# Shaping a nanobody against an archaeal ACT domain protein

The target, an ACT domain-containing protein from Methanonatronarchaeia: MKLVKQVSVFLKNQPGELARLFKEIDDGGIDVSAFEIAEAGDFGVIRLITPEPERLKQKLGASDYTVSEVRVISINSGDVSRASAILGRSDINIEYAYSACHIDGENRVIMKVDDPEAGLNAIKK

The starting nanobody: EVQLVESGGGLVQTGDSLRLSCAASGSILALLNIAWFRQAPGKQRELVARVRSSGSTQYADFAKVRFTISRDTAKQTVYLQMSSLRPEDTAVYYCAVIGLDGYYWGQGTQVTVSS

This is the structural model for those sequences.
């Protein structure tokens, strides 16, 4: 398990906006390993995991998207119950989580917590 | 741990064809997303082509016409067929697994195209 970078992109909640985003990503030749969409009224937040987060940020910034980056915890899906219990006992809040596939068909869960380094350290113990 | 071994590089002449091979160990190749990259002296490593576990492929613009990426799951091997080679194609060619948050690289194979 480890910390990985997540790129977040803000989109208007309108028809065609997701397709437009992915066309930009595809035109840049950038792989997306996982993503999720979080609705926030008139806007959506698209959360992306990629082997090339710096290239993704540069490509989308050049296309006038609003992007940000946070660190998230990647764990094996089999560890979710144990990890969530440890984080709770450590008073570390899980803000959101979503599934991701990894190499060899291994499934991962992506967790955004309020203190990523403390959270990772607690789970590793 | 996935390990990748590239082979098939060498010295060829302008206009020749060459097939690079990438063998994967420790995993079922059919489950992997695989890319070929290349790096010429003094330049950054650049994407050549990718093949996903679904079978879908993508190519860099310079490769769309002359190169073909393919997968042979029976041999646990991914190929890069290169045709109409030019001196500009001279580079170390790397096979990589496309992972969640990074690439897992092979050691590379040298391709040299003489004029």
């Amino acid at each position: 398990m480890k910390l990985v970078k997540q790129v977040s992109v803000f989109l208007k909640n309108q028809p065609g906006e997701l397709a437009r985003l992915f066309k930009e990503i595809d035109d840049g030749g950038i792989d997306v390993s996982a993503f999720e969409i979080a609705e926030a009224g008139d806007f959506g937040v698209i959360r992306l995991i990629t082997p090339e987060p710096e290239r993704l940020k540069q490509k989308l910034g050049a296309s006038d998207y609003t992007v940000s980056e946070v660190r998230v915890i990647s764990i094996n899906s089999g560890d979710v119950s144990r990890a969530s219990a440890i984080l709770g006992r450590s008073d570390i809040n899980i803000e959101y989580a979503y599934s991701a596939c990894h190499i060899d068909g291994e499934n991962r869960v992506i967790m955004k917590v309020d203190d990523p380094e403390a959270g990772l350290n607690a789970i590793k113990k | 741990e996935v390990q990748l071994v590239e082979s098939g590089g060498g010295l060829v002449q302008t206009g020749d064809s060459l097939r690079l091979s990438c063998a994967a160990s420790g995993s079922i190749l059919a489950l992997l997303n695989i890319a070929w990259f290349r790096q010429a002296p003094g330049k950054q490593r650049e994407l050549v082509a990718r093949v996903r576990s679904s079978g879908s492929t993508q190519y860099a613009d310079f490769a769309k016409v002359r190169f073909t990426i393919s997968r042979d799951t029976a041999k646990q091997t991914v190929y890069l067929q290169m045709s109409s080679l030019r001196p500009e194609d001279t580079a170390v060619y790397y096979c990589a697994v496309i992972g969640l948050d990074g690439y897992y690289w092979g050691q590379g194979t040298q391709v040299t195209v003489s004029s």

The target's site has an acidic patch (D26, D31, E52), a positive K2, and nonpolar surfaces at V4, I49, P51 and I103. The nanobody meets it mostly with CDR3, while CDR2 points two arginines at target D31.

Numbering is sequential along each chain, and residues belong to the binder unless marked as the target's. All structures and outcomes here are computed predictions, not measurements.

## 1. G99→T + Y103→S

Q: True or false: G99→T + Y103→S boosts affinity.

A: False; predicted affinity drops sharply. G99's backbone hydrogen-bonds to target S33, while Y103 rests on target P51 and bonds to D31 and E52 nearby. The mutant has no reliable pose, so a crowded loop and a missing ring are only possible causes.

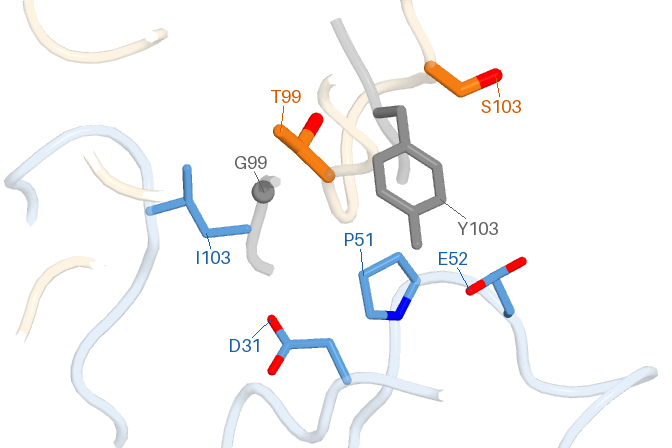
G99→T + Y103→S near target D31, P51 and E52, with old side chains gray, new ones orange and target residues blue. Each close-up shows one of several predicted models, with close polar atoms joined by dashes; the text counts only contacts that most of the models share.

## 2. V97→I + D101→Q

Q: Is V97→I + D101→Q a gain or a loss for binding, in your view?

A: A large predicted loss. V97 touches target I103, and D101 forms a salt bridge with target K2. The mutant cannot be placed with confidence, but neutral glutamine could not keep that charge pair.

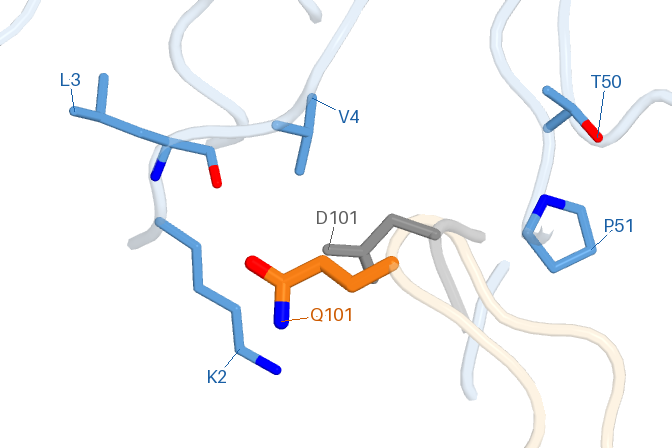
D101→Q beside target K2 and V4.

## 3. R50→Y

Q: How does R50→Y compare with the best design so far?

A: It is predicted to underperform. R50 pairs with target D31 and hydrogen-bonds to the backbone of target G29. Where tyrosine would sit is uncertain, but this lone mutation suggests that the acidic patch favors a positive partner here.

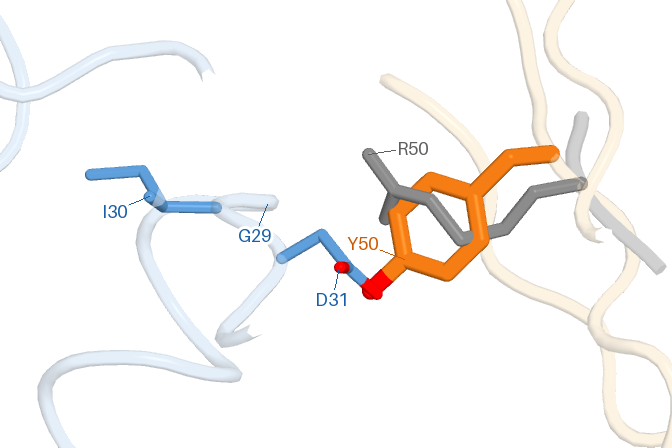
R50→Y beside target G29, I30 and D31.

## 4. L100→S

Q: Is binding enhanced by L100→S?

A: No, predicted binding is greatly diminished, and no clear pose emerges. L100 lies against target I49 and H102, its backbone bonded to target S33. Serine has the same backbone, so the missing nonpolar bulk is the likelier cause.

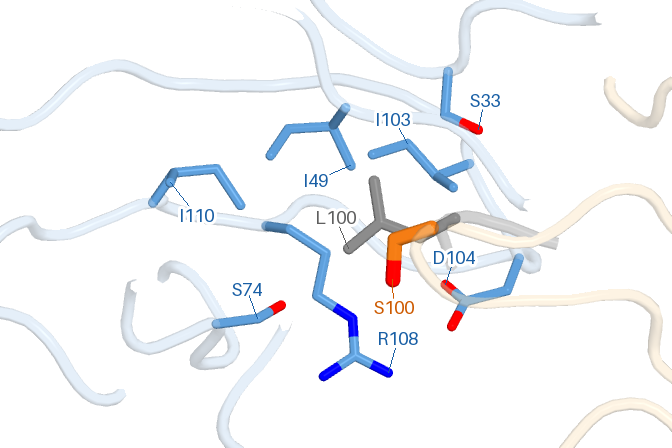
L100→S among target S33, I49 and R108.

## 5. G102→E

Q: If we swap in G102→E, does the binder hold on any differently?

A: Yes, it is predicted to hold on better. Glycine only grazes target P51, whereas glutamate joins D101 in pairing with target K2, which plausibly anchors CDR3. L100 also gains contact with target R108. We carry this mutation forward.

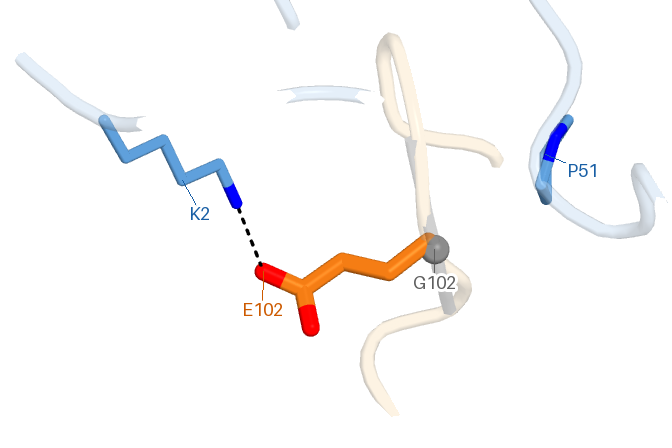
G102→E beside target K2 and P51.

## 6. R52→K

Q: True or false: R52→K raises affinity.

A: False; predicted affinity stays about level. Arginine's salt bridge to target D31 disappears, and lysine finds no lasting partner. The bridge seems dispensable, perhaps because R50 pairs with the same aspartate. We keep R52.

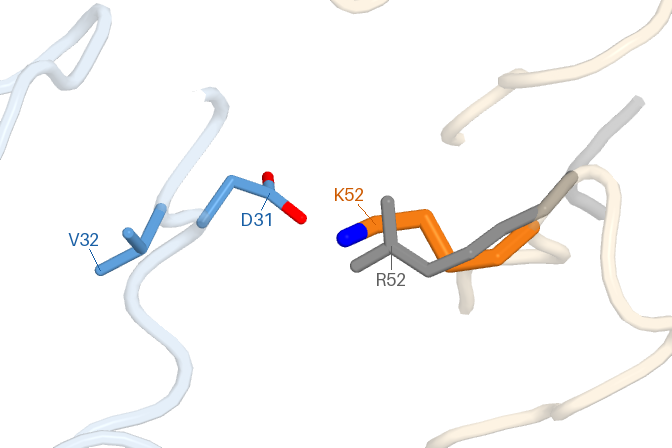
R52→K near target D31 and V32.

## 7. L31→S + I98→P + D101→L + Y103→F

Q: Would you call L31→S + I98→P + D101→L + Y103→F a gain or a loss?

A: A heavy loss, as modelled. Position 31 stays off the interface, and proline still touches target D31. L101 and F103 keep their packing but give up the salt bridge to target K2 and the hydrogen bonds to target D31 and E52. R52 and V97 lose contacts too. New hydrogen bonds from N33 and Q58 apparently cannot compensate.

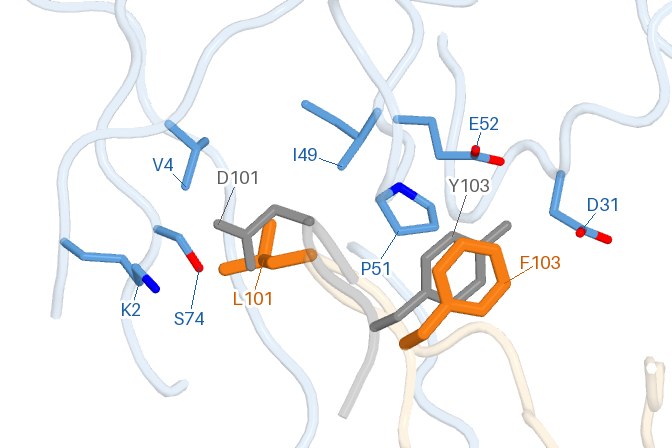
D101→L + Y103→F with target K2, V4, D31 and E52.

## 8. S27→R + R50→Y + I98→T + D101→S

Q: How does S27→R + R50→Y + I98→T + D101→S measure up to the best design so far?

A: It is predicted to fall far short. R27 reaches target D104, T98 hydrogen-bonds to target D31, and R52 gains a bridge to target D26. However, Y50 merely brushes the target, S101 offers target K2 only a hydrogen bond, and Y103 loses its bond to target D31. The surrendered charge pairs at 50 and 101 may outweigh the additions.

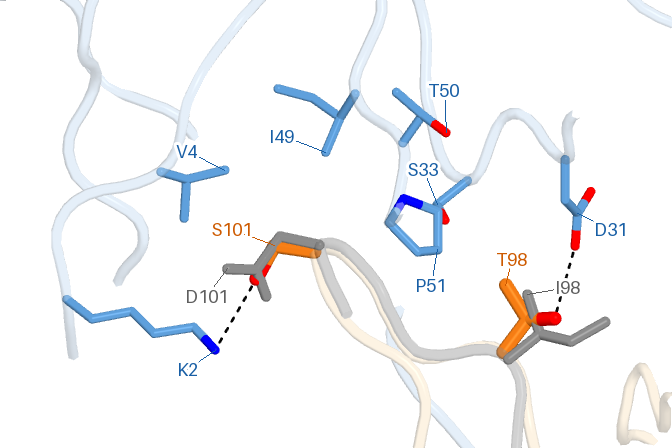
D101→S + I98→T with target K2, V4, D31 and P51.

## 9. L31→T + R50→S + D101→T + Y103→K

Q: Does L31→T + R50→S + D101→T + Y103→K enhance binding?

A: No, computed binding is much weaker, with no trustworthy pose. L31 has no stable contact to lose, but the other mutations replace the partners of target D31, K2 and E52 all at once. We cannot divide the blame.

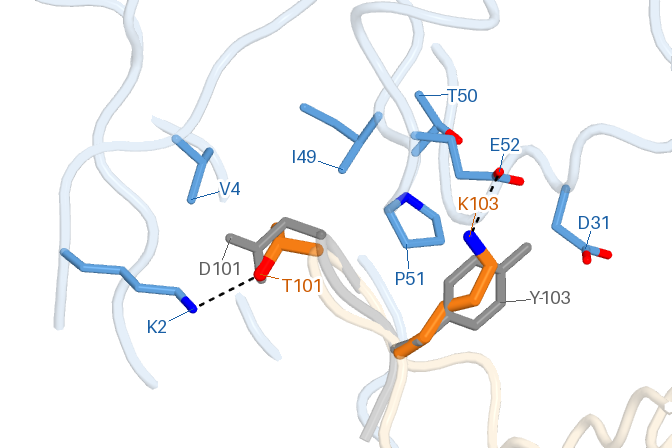
D101→T + Y103→K near target K2, D31 and E52.

## 10. L31→F + G99→F + D101→I + E102→W

Q: With L31→F + G99→F + D101→I + E102→W, does the binder's grip change?

A: Yes, it is predicted to lose much of its hold, and its placement becomes uncertain. Both acidic partners of target K2 vanish, and a ring replaces the glycine beside target S33. Nonpolar bulk seems a poor substitute for charge and fit.

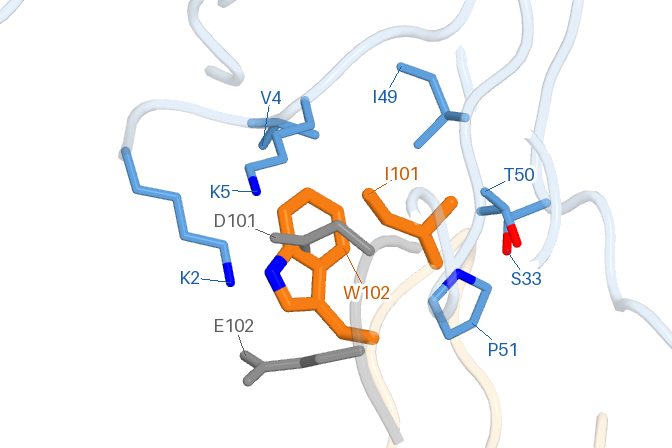
D101→I + E102→W laid onto the earlier design's pose, near target K2, V4 and P51.

## 11. R52→Y + L100→I

Q: True or false: R52→Y + L100→I improves affinity.

A: False; predicted affinity goes down. Tyrosine trades the salt bridge with target D31 for a hydrogen bond. Isoleucine gains target C101 but loses target I49. Since the bridge seemed dispensable in mutant 6, leucine's shape may matter more, though neither mutation is tested alone.

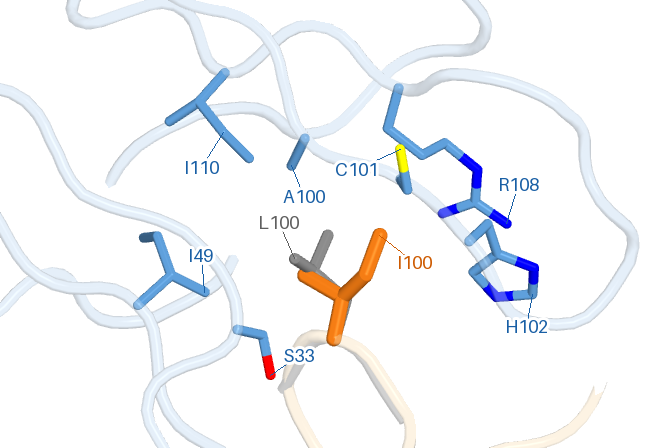
L100→I among target I49, C101 and H102.

## 12. I28→D + Q58→F

Q: In your view, is I28→D + Q58→F a gain or a loss?

A: A predicted gain. Q58 only skims target D26, while phenylalanine settles against target G29, where the lack of a side chain may let a ring approach. Position 28 makes no lasting contact either way, though it could act indirectly. L100 adds a backbone hydrogen bond to target H102, which Y104 now touches. Both mutations are kept.

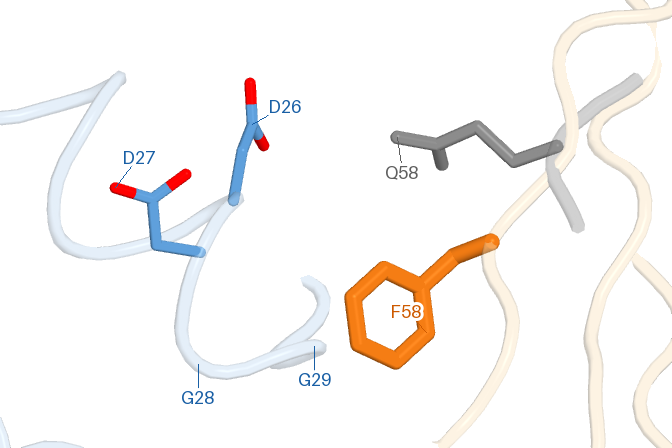
Q58→F beside target D26, G28 and G29.

## 13. S27→R + L100→N

Q: How does S27→R + L100→N fare against the best design so far?

A: It is expected to do worse. R27 hydrogen-bonds to target D104, and N100 to target S33, T50 and C101. Yet leucine's packing is gone, as is G99's bond to target S33. Polar groups must shed water to bind, so the new bonds may not repay the lost nonpolar contact.

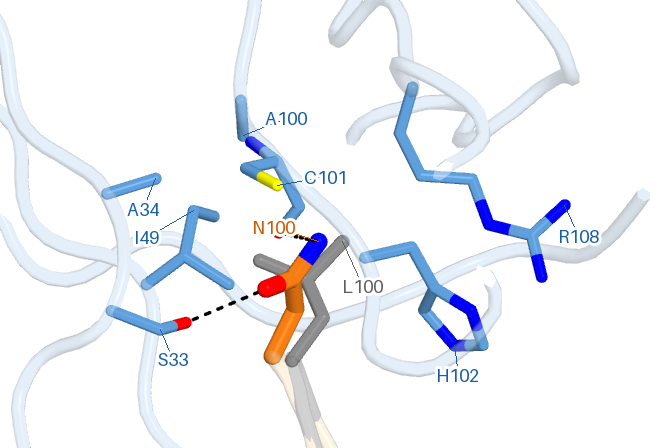
L100→N among target S33, I49 and C101.

## 14. R50→H + V97→W + D101→Y + Y103→K

Q: Is binding strengthened by R50→H + V97→W + D101→Y + Y103→K?

A: No, modelled binding falls steeply, leaving no dependable pose. The charged partners of target D31 and K2 are replaced, as is the ring on target P51. Tryptophan may also be too large beside target I103.

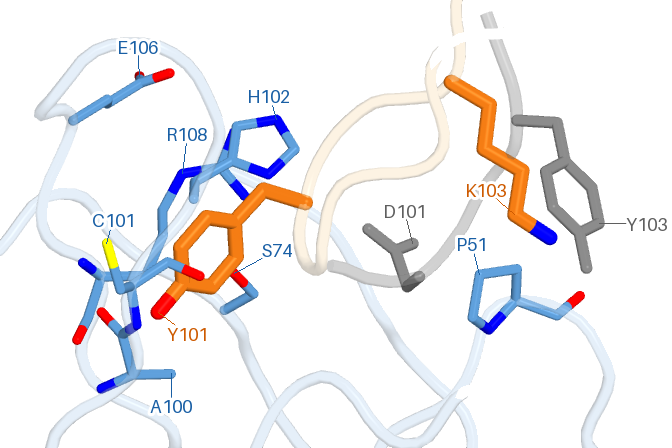
D101→Y + Y103→K laid onto the earlier design's pose, with target P51, H102 and R108.

## 15. G26→R + S27→G + F58→L + L100→R

Q: If we introduce G26→R + S27→G + F58→L + L100→R, does the binder hold on differently?

A: Yes, its predicted hold is far weaker, and its position is unresolved. G26 and S27 hardly reach target D104, but F58 and L100 both make packing contacts. Arginine at 100 would plausibly bury a charge near the target's positive R108.

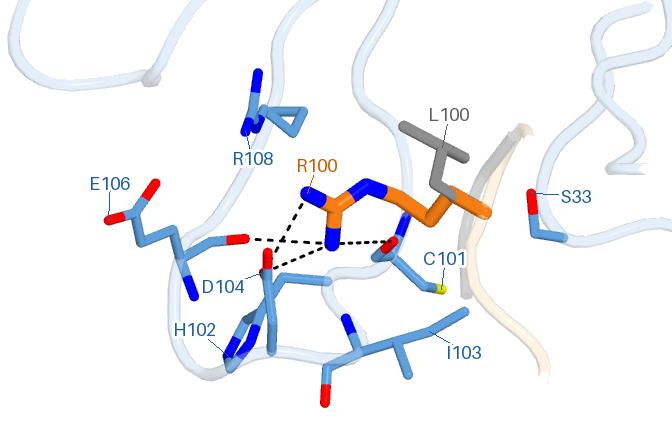
L100→R near target S33, H102 and R108.

## 16. S27→V + I34→V + R52→K + I98→V

Q: True or false: S27→V + I34→V + R52→K + I98→V boosts affinity.

A: True, predicted affinity goes up. V27 and framework V2 gather on target I103, K52 pairs with target D26 instead of D31, and V98 adds contact with target P51. V34 stays off the interface.

Elsewhere, N33 bonds to target D31 and R50 gains a bridge to target E52, while G99 and L100 give up some contacts with target S33 and H102. No single mutation earns the credit, and all four are kept.

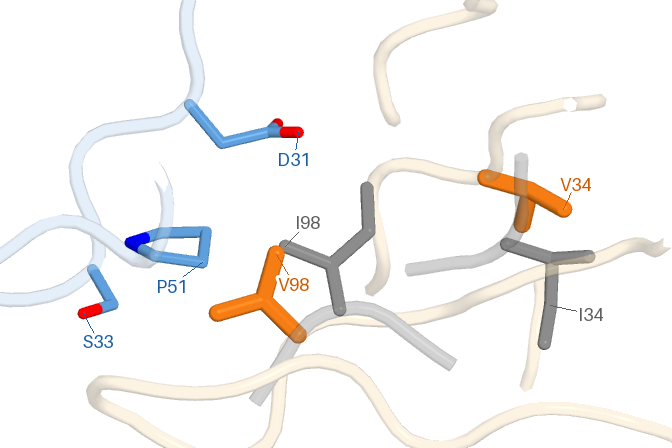
I98→V + I34→V with target D31, S33 and P51.

## What this target wants

The best design overall carries S27→V + I28→D + I34→V + R52→K + Q58→F + I98→V + G102→E. Its interface is confidently modelled, and it is predicted to bind far better than the start.

Its sequence: EVQLVESGGGLVQTGDSLRLSCAASGVDLALLNVAWFRQAPGKQRELVARVKSSGSTFYADFAKVRFTISRDTAKQTVYLQMSSLRPEDTAVYYCAVVGLDEYYWGQGTQVTVSS

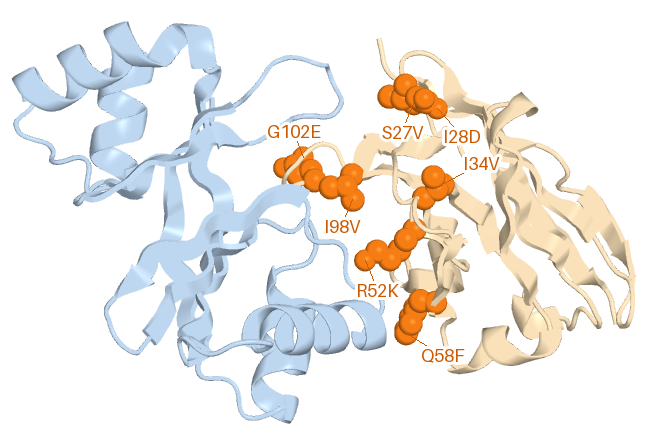
The final complex, with the target pale blue, the binder pale orange and side chains that differ from the start as orange spheres.

The predictions favor matched charges: arginine at 50 facing target D31 and E52, and acids at 101 and 102 facing target K2. Position 52 accepts arginine or lysine.

They also favor leucine at 100, against target I49, H102 and R108. With less certainty, since these positions change only alongside others, they favor glycine at 99, tyrosine at 103 for both packing and hydrogen bonding, a ring at 58, and modest nonpolar side chains at 27 and 97 around target I103.

Designs fare worse in the predictions when they remove the charge at 50 or 101, make position 100 polar, or load CDR3 with large rings. Extra hydrogen bonds elsewhere do not appear to make up for lost charge pairs or packing.